User: What surface does this nanobody cover on its target, a DUF2019 domain-containing protein from Hyphomicrobiales?

Target: MKRAKLENMSVDQLVGRYAEVGVALEKAELMGEIGRVNRLFGQIIALERELRARGCDARLALFALYDHPSPQVRLNAAKATLGVASDAAKRVIQDIYDTESGPQALDGGMTLRFLENGVFKPD

Starting nanobody: EVQLVESGGGLVQPGGSLTLSCAASGFTDSKPLKAWYRQAPGKKRELVAFISTKGYTWYMDSVKGRFTISRDNAKNSVYLQMNSLRAEDTAVYYCAAISAKDLTRSWGQGTLVTVSS

Predicted structure:
Amino acid sequence: MKRAKLENMSVDQLVGRYAEVGVALEKAELMGEIGRVNRLFGQIIALERELRARGCDARLALFALYDHPSPQVRLNAAKATLGVASDAAKRVIQDIYDTESGPQALDGGMTLRFLENGVFKPD
Amino acid sequence: EVQLVESGGGLVQPGGSLTLSCAASGFTDSKPLKAWYRQAPGKKRELVAFISTKGYTWYMDSVKGRFTISRDNAKNSVYLQMNSLRAEDTAVYYCAAISAKDLTRSWGQGTLVTVSS
């Protein structure tokens, strides 16, 4: 169901859904809803897989979310594009780390550290 | 209604330079100018470069080092400086304004760049 439904969506629809799920994920994290966080993260992974399967141009469409008001949406989009837009994505993550005070800043800081020490090797 | 007007296209020899400009008219505060695309005859439209509202940039591999995207937020304008132009850069170039909030896109009419001896 989830994979078949995604296959019928346009790139613009996938990017829009990705943003919606990211906003919901931010709220679930704030409210401590662990089960919901896990389910929403699974949806993020599925959307990223579909965009990756469509090619580099589809993945790069996530750049539209670099300016999204939600730090969770910006963080998700930047992490998903580290392999295709490395410099821009790193700057988005750095800005989140420097300017936000929630879990997205902690995640951003860890992501930057893992990139620096080679633990995370985006593709 | 937001309208985007590209300018600066034309005929240029290989190795030459052009500066493309894109200006928005109307109210554009929710749809920042972000990107240049191009479409060569018989090919799909492709992303050439983008710039975030904070100035973070990306370039496709074939233009990296030769093209520079920049923006002037006070003028609602985006620029593409194209240096060391090659025949394969021949295309209609489009600017795009993209809302991060609702992902709606506005396109200009395009400006033709022809690189020929």

Reply: It covers a mostly helical patch, where the target's hydrophobic L60, F63, Y66 and A85 lie among acidic D12, D67 and D95. Numbering is sequential along each chain, not an antibody scheme. The structures and binding effects, however plausible, are computed rather than measured.

User: Binder T53, in CDR2, rests against target D67 and hydrogen-bonds to it through side chain and backbone. Would T53->L be predicted to bind less well than the start?

Reply: Yes, it is predicted to bind less well, so the starting design remains the reference, meaning the best so far. No reliable pose emerges. Leucine lacks the hydroxyl and may be too bulky here.

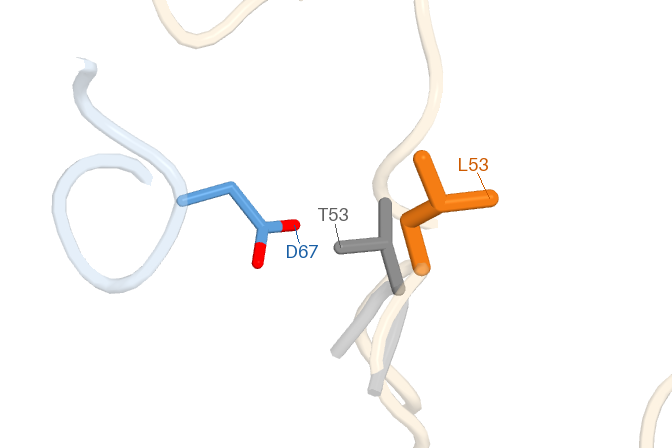
T53->L beside target D67, with the old side chain gray, the new one orange and the target blue. Only one of the repeated predictions is pictured each time, with dashes for its possible hydrogen bonds; the description keeps to bonds found in a majority of the models.

User: Binder T57, in CDR2, grazes target A88. Should we expect T57->Y to improve binding?

Reply: No, expect no meaningful change, and the mutation is not kept. Tyrosine reaches target R91 and binder Y56 gains a hydrogen bond to target D95, but binder K54 loses its salt bridge there. These shifts may cancel.

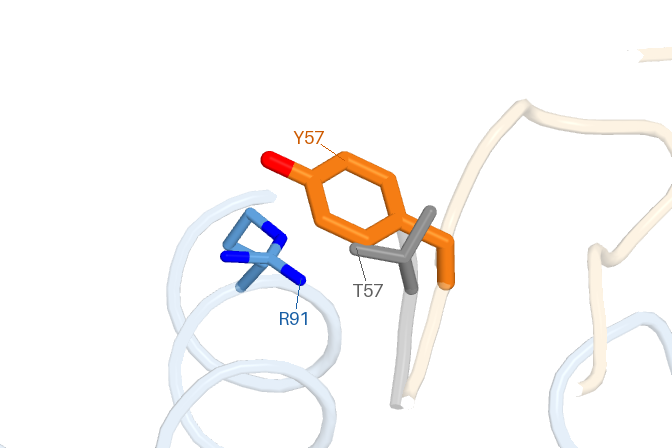
T57->Y with target R91.

User: In CDR2, T53 bonds to target D67, K54 pairs with target D95, and G55 brushes target R91. Would T53->Y + K54->E + G55->M raise or lower predicted binding?

Reply: Lower it sharply, most likely, with no dependable pose. Glutamate may repel target D95, and the larger residues may crowd the loop.

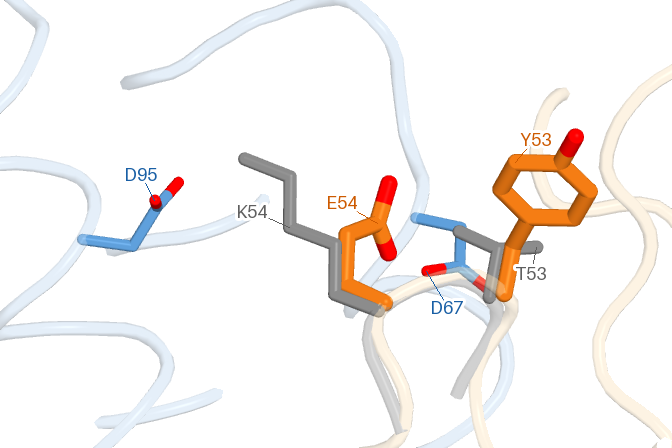
T53->Y + K54->E overlaid on the earlier pose, with target D67 and D95.

User: Binder K34, in CDR1, touches target F63, bonds to the A64 backbone and forms a salt bridge with D67. Binder I98, in CDR3, also touches F63, while T57 skims target A88. Does K34->M + T57->E + I98->V gain or lose predicted affinity?

Reply: It loses a great deal of predicted affinity, and its placement is uncertain. Removing a positive charge and adding a negative one plausibly suits this acidic surface poorly.

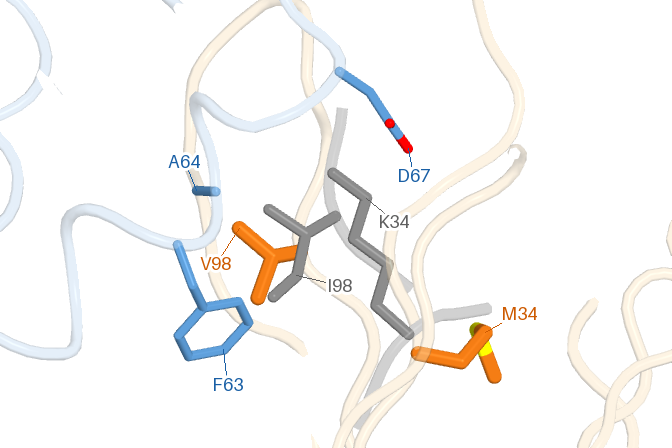
K34->M + I98->V with target F63, A64 and D67.

User: In CDR2, Y56 lies against target A88, R91 and V92, while W58 covers target L60 and A85 and bonds to the V84 backbone. True or false: Y56->T + W58->R would boost modelled affinity.

Reply: False; predicted affinity falls steeply. No convincing complex forms, perhaps because both rings covering this largely nonpolar area are gone.

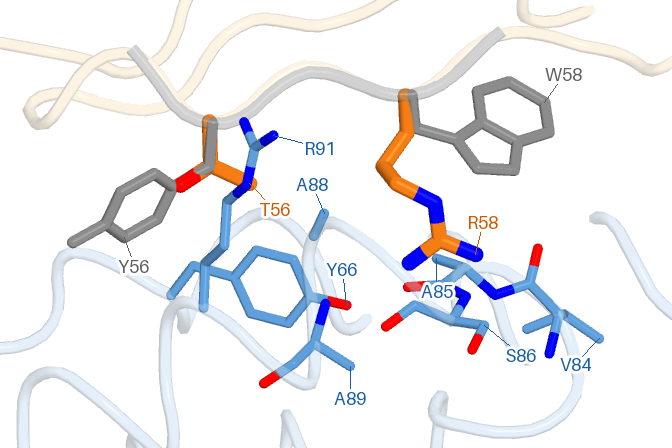
Y56->T + W58->R overlaid on the earlier pose, with target V84, A85, A88 and R91.

User: Binder K34, K54 and CDR3's R105 form salt bridges with target D67, D95 and D12, respectively. Does K34->M + K54->R + R105->T leave predicted binding intact?

Reply: No, it severely impairs modelled binding and leaves the pose unresolved. Losing two positive partners for the target's aspartates is a possible cause.

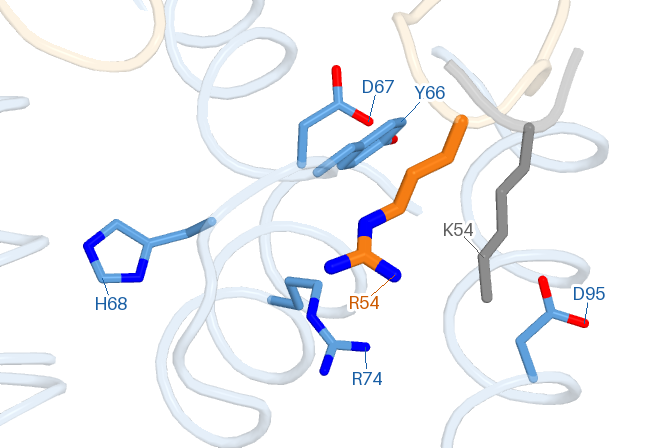
K54->R with target D67, R74 and D95.

User: Binder T53 bonds to target D67, and L103, in CDR3, touches target V15 and L65. Would T53->A + L103->V be expected to bind less well than the reference?

Reply: No; it is predicted to bind better, and this becomes the reference. Alanine keeps the backbone bond to target D67, valine meets target V15 and G16, and binder Y56 gains a bond to target D95. The threonine hydroxyl seems dispensable, though neither mutation can be credited alone.

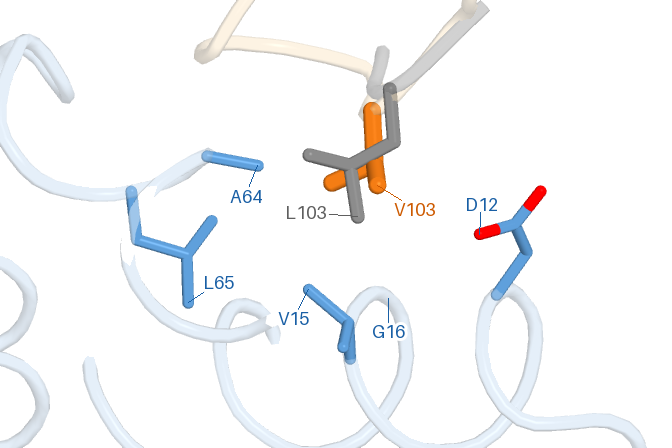
L103->V with target V15, G16 and L65.

User: Binder T57 now lightly touches target A88 and R91. If we introduce T57->M, should we expect improvement?

Reply: Yes, improvement is expected, and methionine is carried forward. It only grazes target A88, so its own contacts do not explain the gain. Binder S52 acquires a hydrogen bond to target D67, suggesting an indirect effect on the loop.

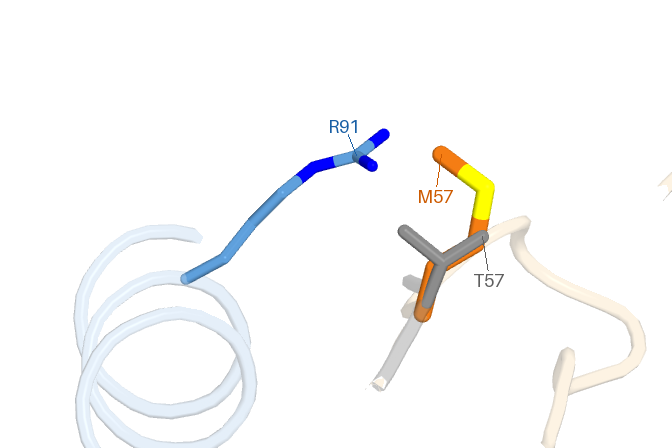
T57->M with target R91.

User: In CDR2, F50 sits against target F63 and Y66, and the A53 backbone bonds to target D67. Would F50->T + A53->E be expected to raise or lower binding?

Reply: Lower it greatly, most likely. Threonine loses target Y66, binder L47 and I98 lose target F63, and glutamate lands beside target D67. Poorer packing and charge repulsion could both contribute.

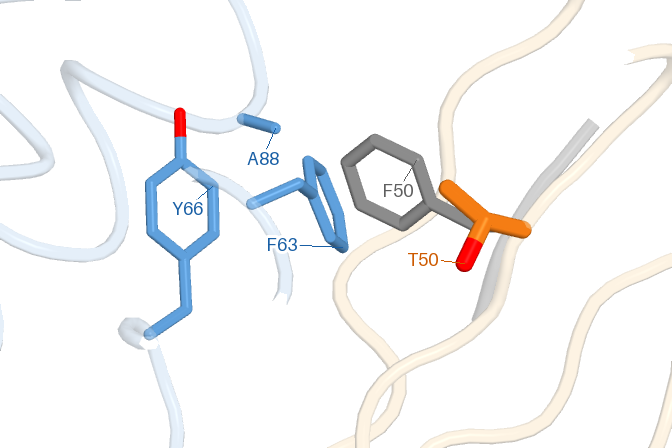
F50->T with target F63, Y66 and A88.

User: Binder K54 is near target R74, M57 brushes target A88, and W58 contacts target L60, V84 and A85. Does K54->R + M57->I + W58->Y gain or lose computed affinity?

Reply: It gains predicted affinity, and all three mutations enter the reference. Arginine adds a salt bridge and backbone bond to target D67, possibly outweighing its closeness to positive R74. Isoleucine still grazes target A88, and tyrosine covers target L60 and A85 without the V84 bond. Their separate contributions are unknown.

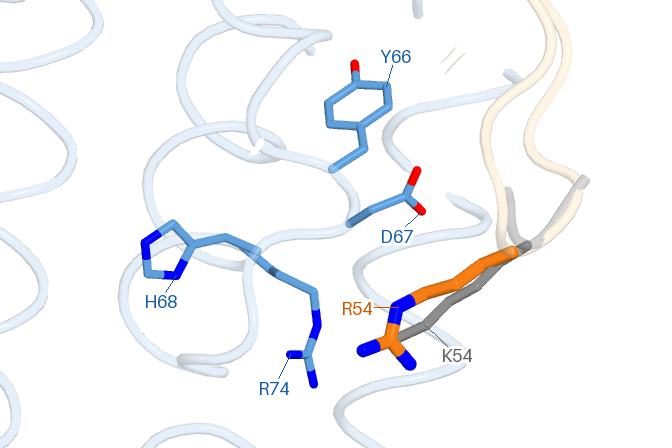
K54->R with target Y66, D67, H68 and R74.

User: Binder Y58 covers target L60 and A85, and V103 meets target V15 and G16. True or false: Y58->N + V103->I would boost predicted affinity.

Reply: False; computed affinity drops heavily. Asparagine touches target A85 and A88 but leaves L60, while isoleucine meets target D12 and V15. Losing the ring over L60 may be the main cost.

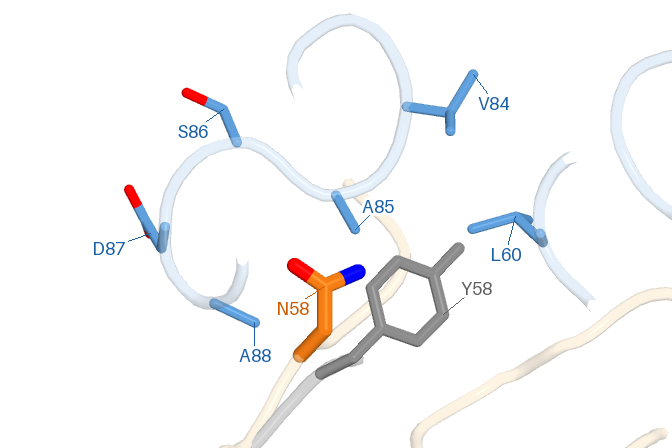
Y58->N with target L60, A85 and A88.

User: Binder F50 contacts target F63 and Y66, and Y58 contacts target L60 and A85. Does F50->W + Y58->L leave modelled binding intact?

Reply: No, predicted binding is badly impaired. Both new residues touch target F63, but tryptophan loses Y66 and leucine loses L60. Binder L47 and I98 also leave F63, and binder R54 loses its salt bridge. Shape apparently matters as well as hydrophobicity.

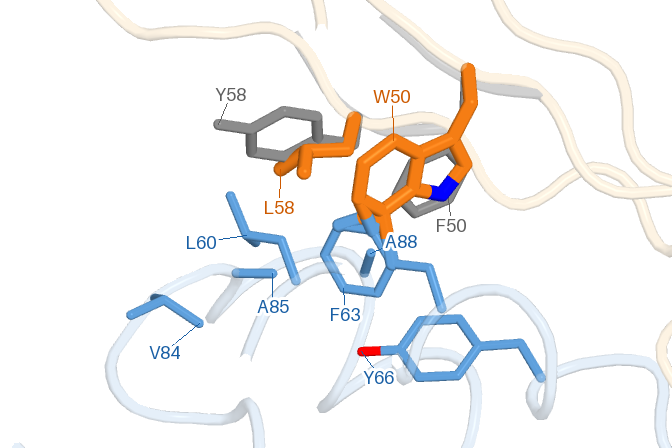
F50->W + Y58->L with target L60, F63, Y66 and A85.

User: Binder Y56 nestles among target Y66, R91 and V92 and bonds to D95, while I57 skims target A88. In a trial of Y56->N + I57->G, would the variant be expected to bind less well than the reference?

Reply: Yes, it is predicted to bind far less well, without a trustworthy pose. Asparagine probably cannot span the same surface, and glycine may loosen the loop.

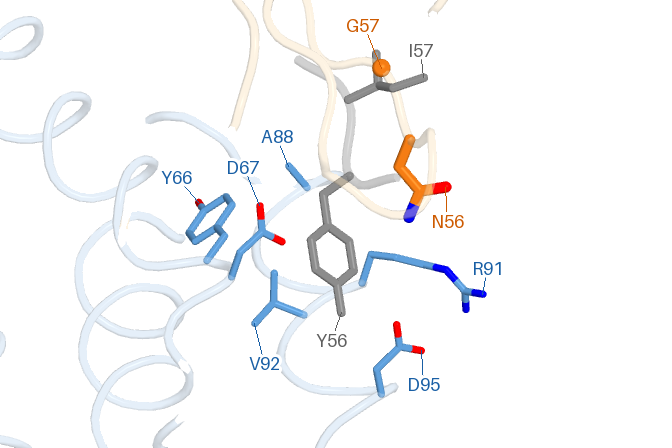
Y56->N + I57->G overlaid on the earlier pose, with target Y66, R91, V92 and D95.

User: In CDR3, I98 touches target F63 and A64, while K101 has no consistent partner. Should we expect I98->T + K101->I to improve the binder?

Reply: Yes, improvement is expected, and both are kept. Threonine retains target A64, and isoleucine reaches target P69. Binder L47 and R105 gain backbone bonds to target D57 and D12, respectively, although binder R54 loses its salt bridge. The new nonpolar contact with proline may help.

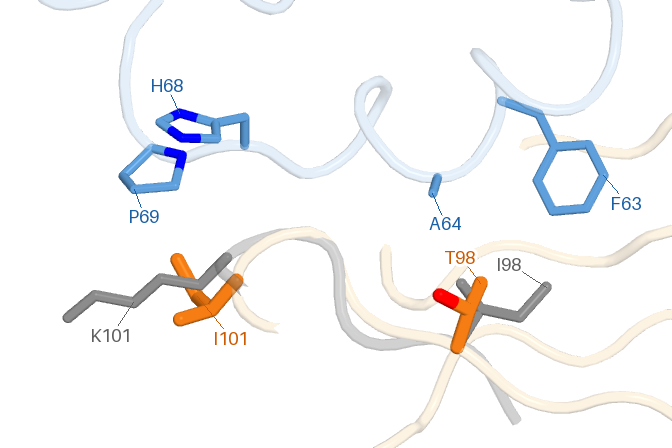
I98->T + K101->I with target F63, A64, H68 and P69.

User: Binder R54 lies against target D67 and R74, with a backbone bond to D67. Would R54->H raise or lower predicted binding?

Reply: Neither; predicted binding stays about level, so arginine remains. Histidine keeps the backbone bond and adds another hydrogen bond to target D67, but leaves R74. A full positive charge seems unnecessary here.

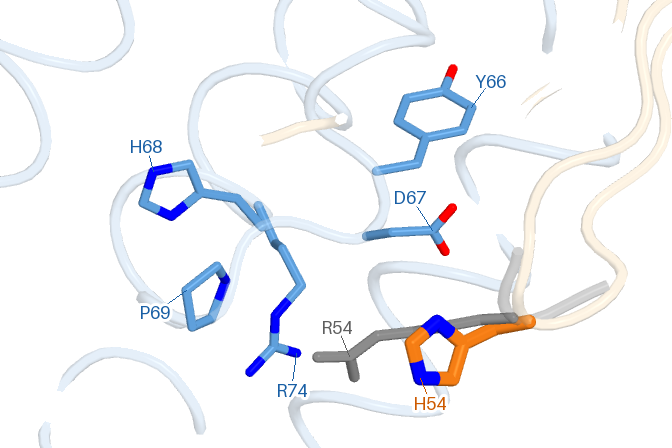
R54->H with target D67, H68 and R74.

User: Binder L33, in CDR1, rests on target A64, and I57 grazes target A88. Does L33->D + I57->E gain or lose modelled affinity?

Reply: It loses much of its predicted affinity and has no settled pose. Aspartate replaces a nonpolar contact, and two added acids may be repelled by the target's aspartates.

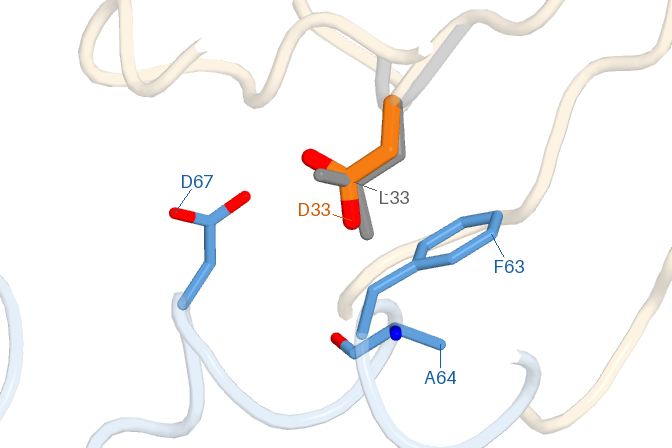
L33->D overlaid on the earlier pose, with target F63, A64 and D67.

User: Which design is best overall?

Reply: The one carrying T53->A + K54->R + T57->I + W58->Y + I98->T + K101->I + L103->V, which is predicted to bind far better than the start.

Its sequence: EVQLVESGGGLVQPGGSLTLSCAASGFTDSKPLKAWYRQAPGKKRELVAFISARGYIYYMDSVKGRFTISRDNAKNSVYLQMNSLRAEDTAVYYCAATSAIDVTRSWGQGTLVTVSS

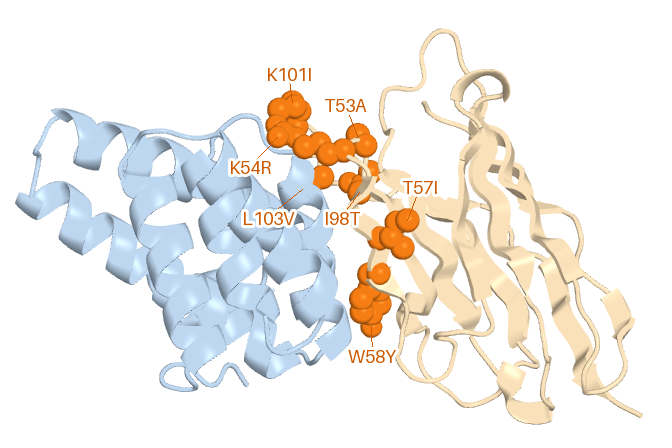
The final complex, with the target pale blue, the binder pale orange and the mutated side chains as orange spheres.

User: What does this target want from a binder?

Reply: The predictions favor an aromatic core in CDR2: F50 against target F63 and Y66, Y56 reaching target R91, V92 and D95, and tyrosine or tryptophan at 58 over target L60 and A85. They favor hydrogen bonds to target D67 from binder S52, a small residue at 53, and arginine or histidine at 54. In CDR3, the favored design places nonpolar I101 and V103 on target P69 and V15, and pairs R105 with target D12. Binder position 57 tolerates several uncharged side chains.

The predictions disfavor bulk at 53, removing the core rings, and adding acidic residues near this surface. Most of that evidence comes from combined mutations, so individual preferences remain inferences.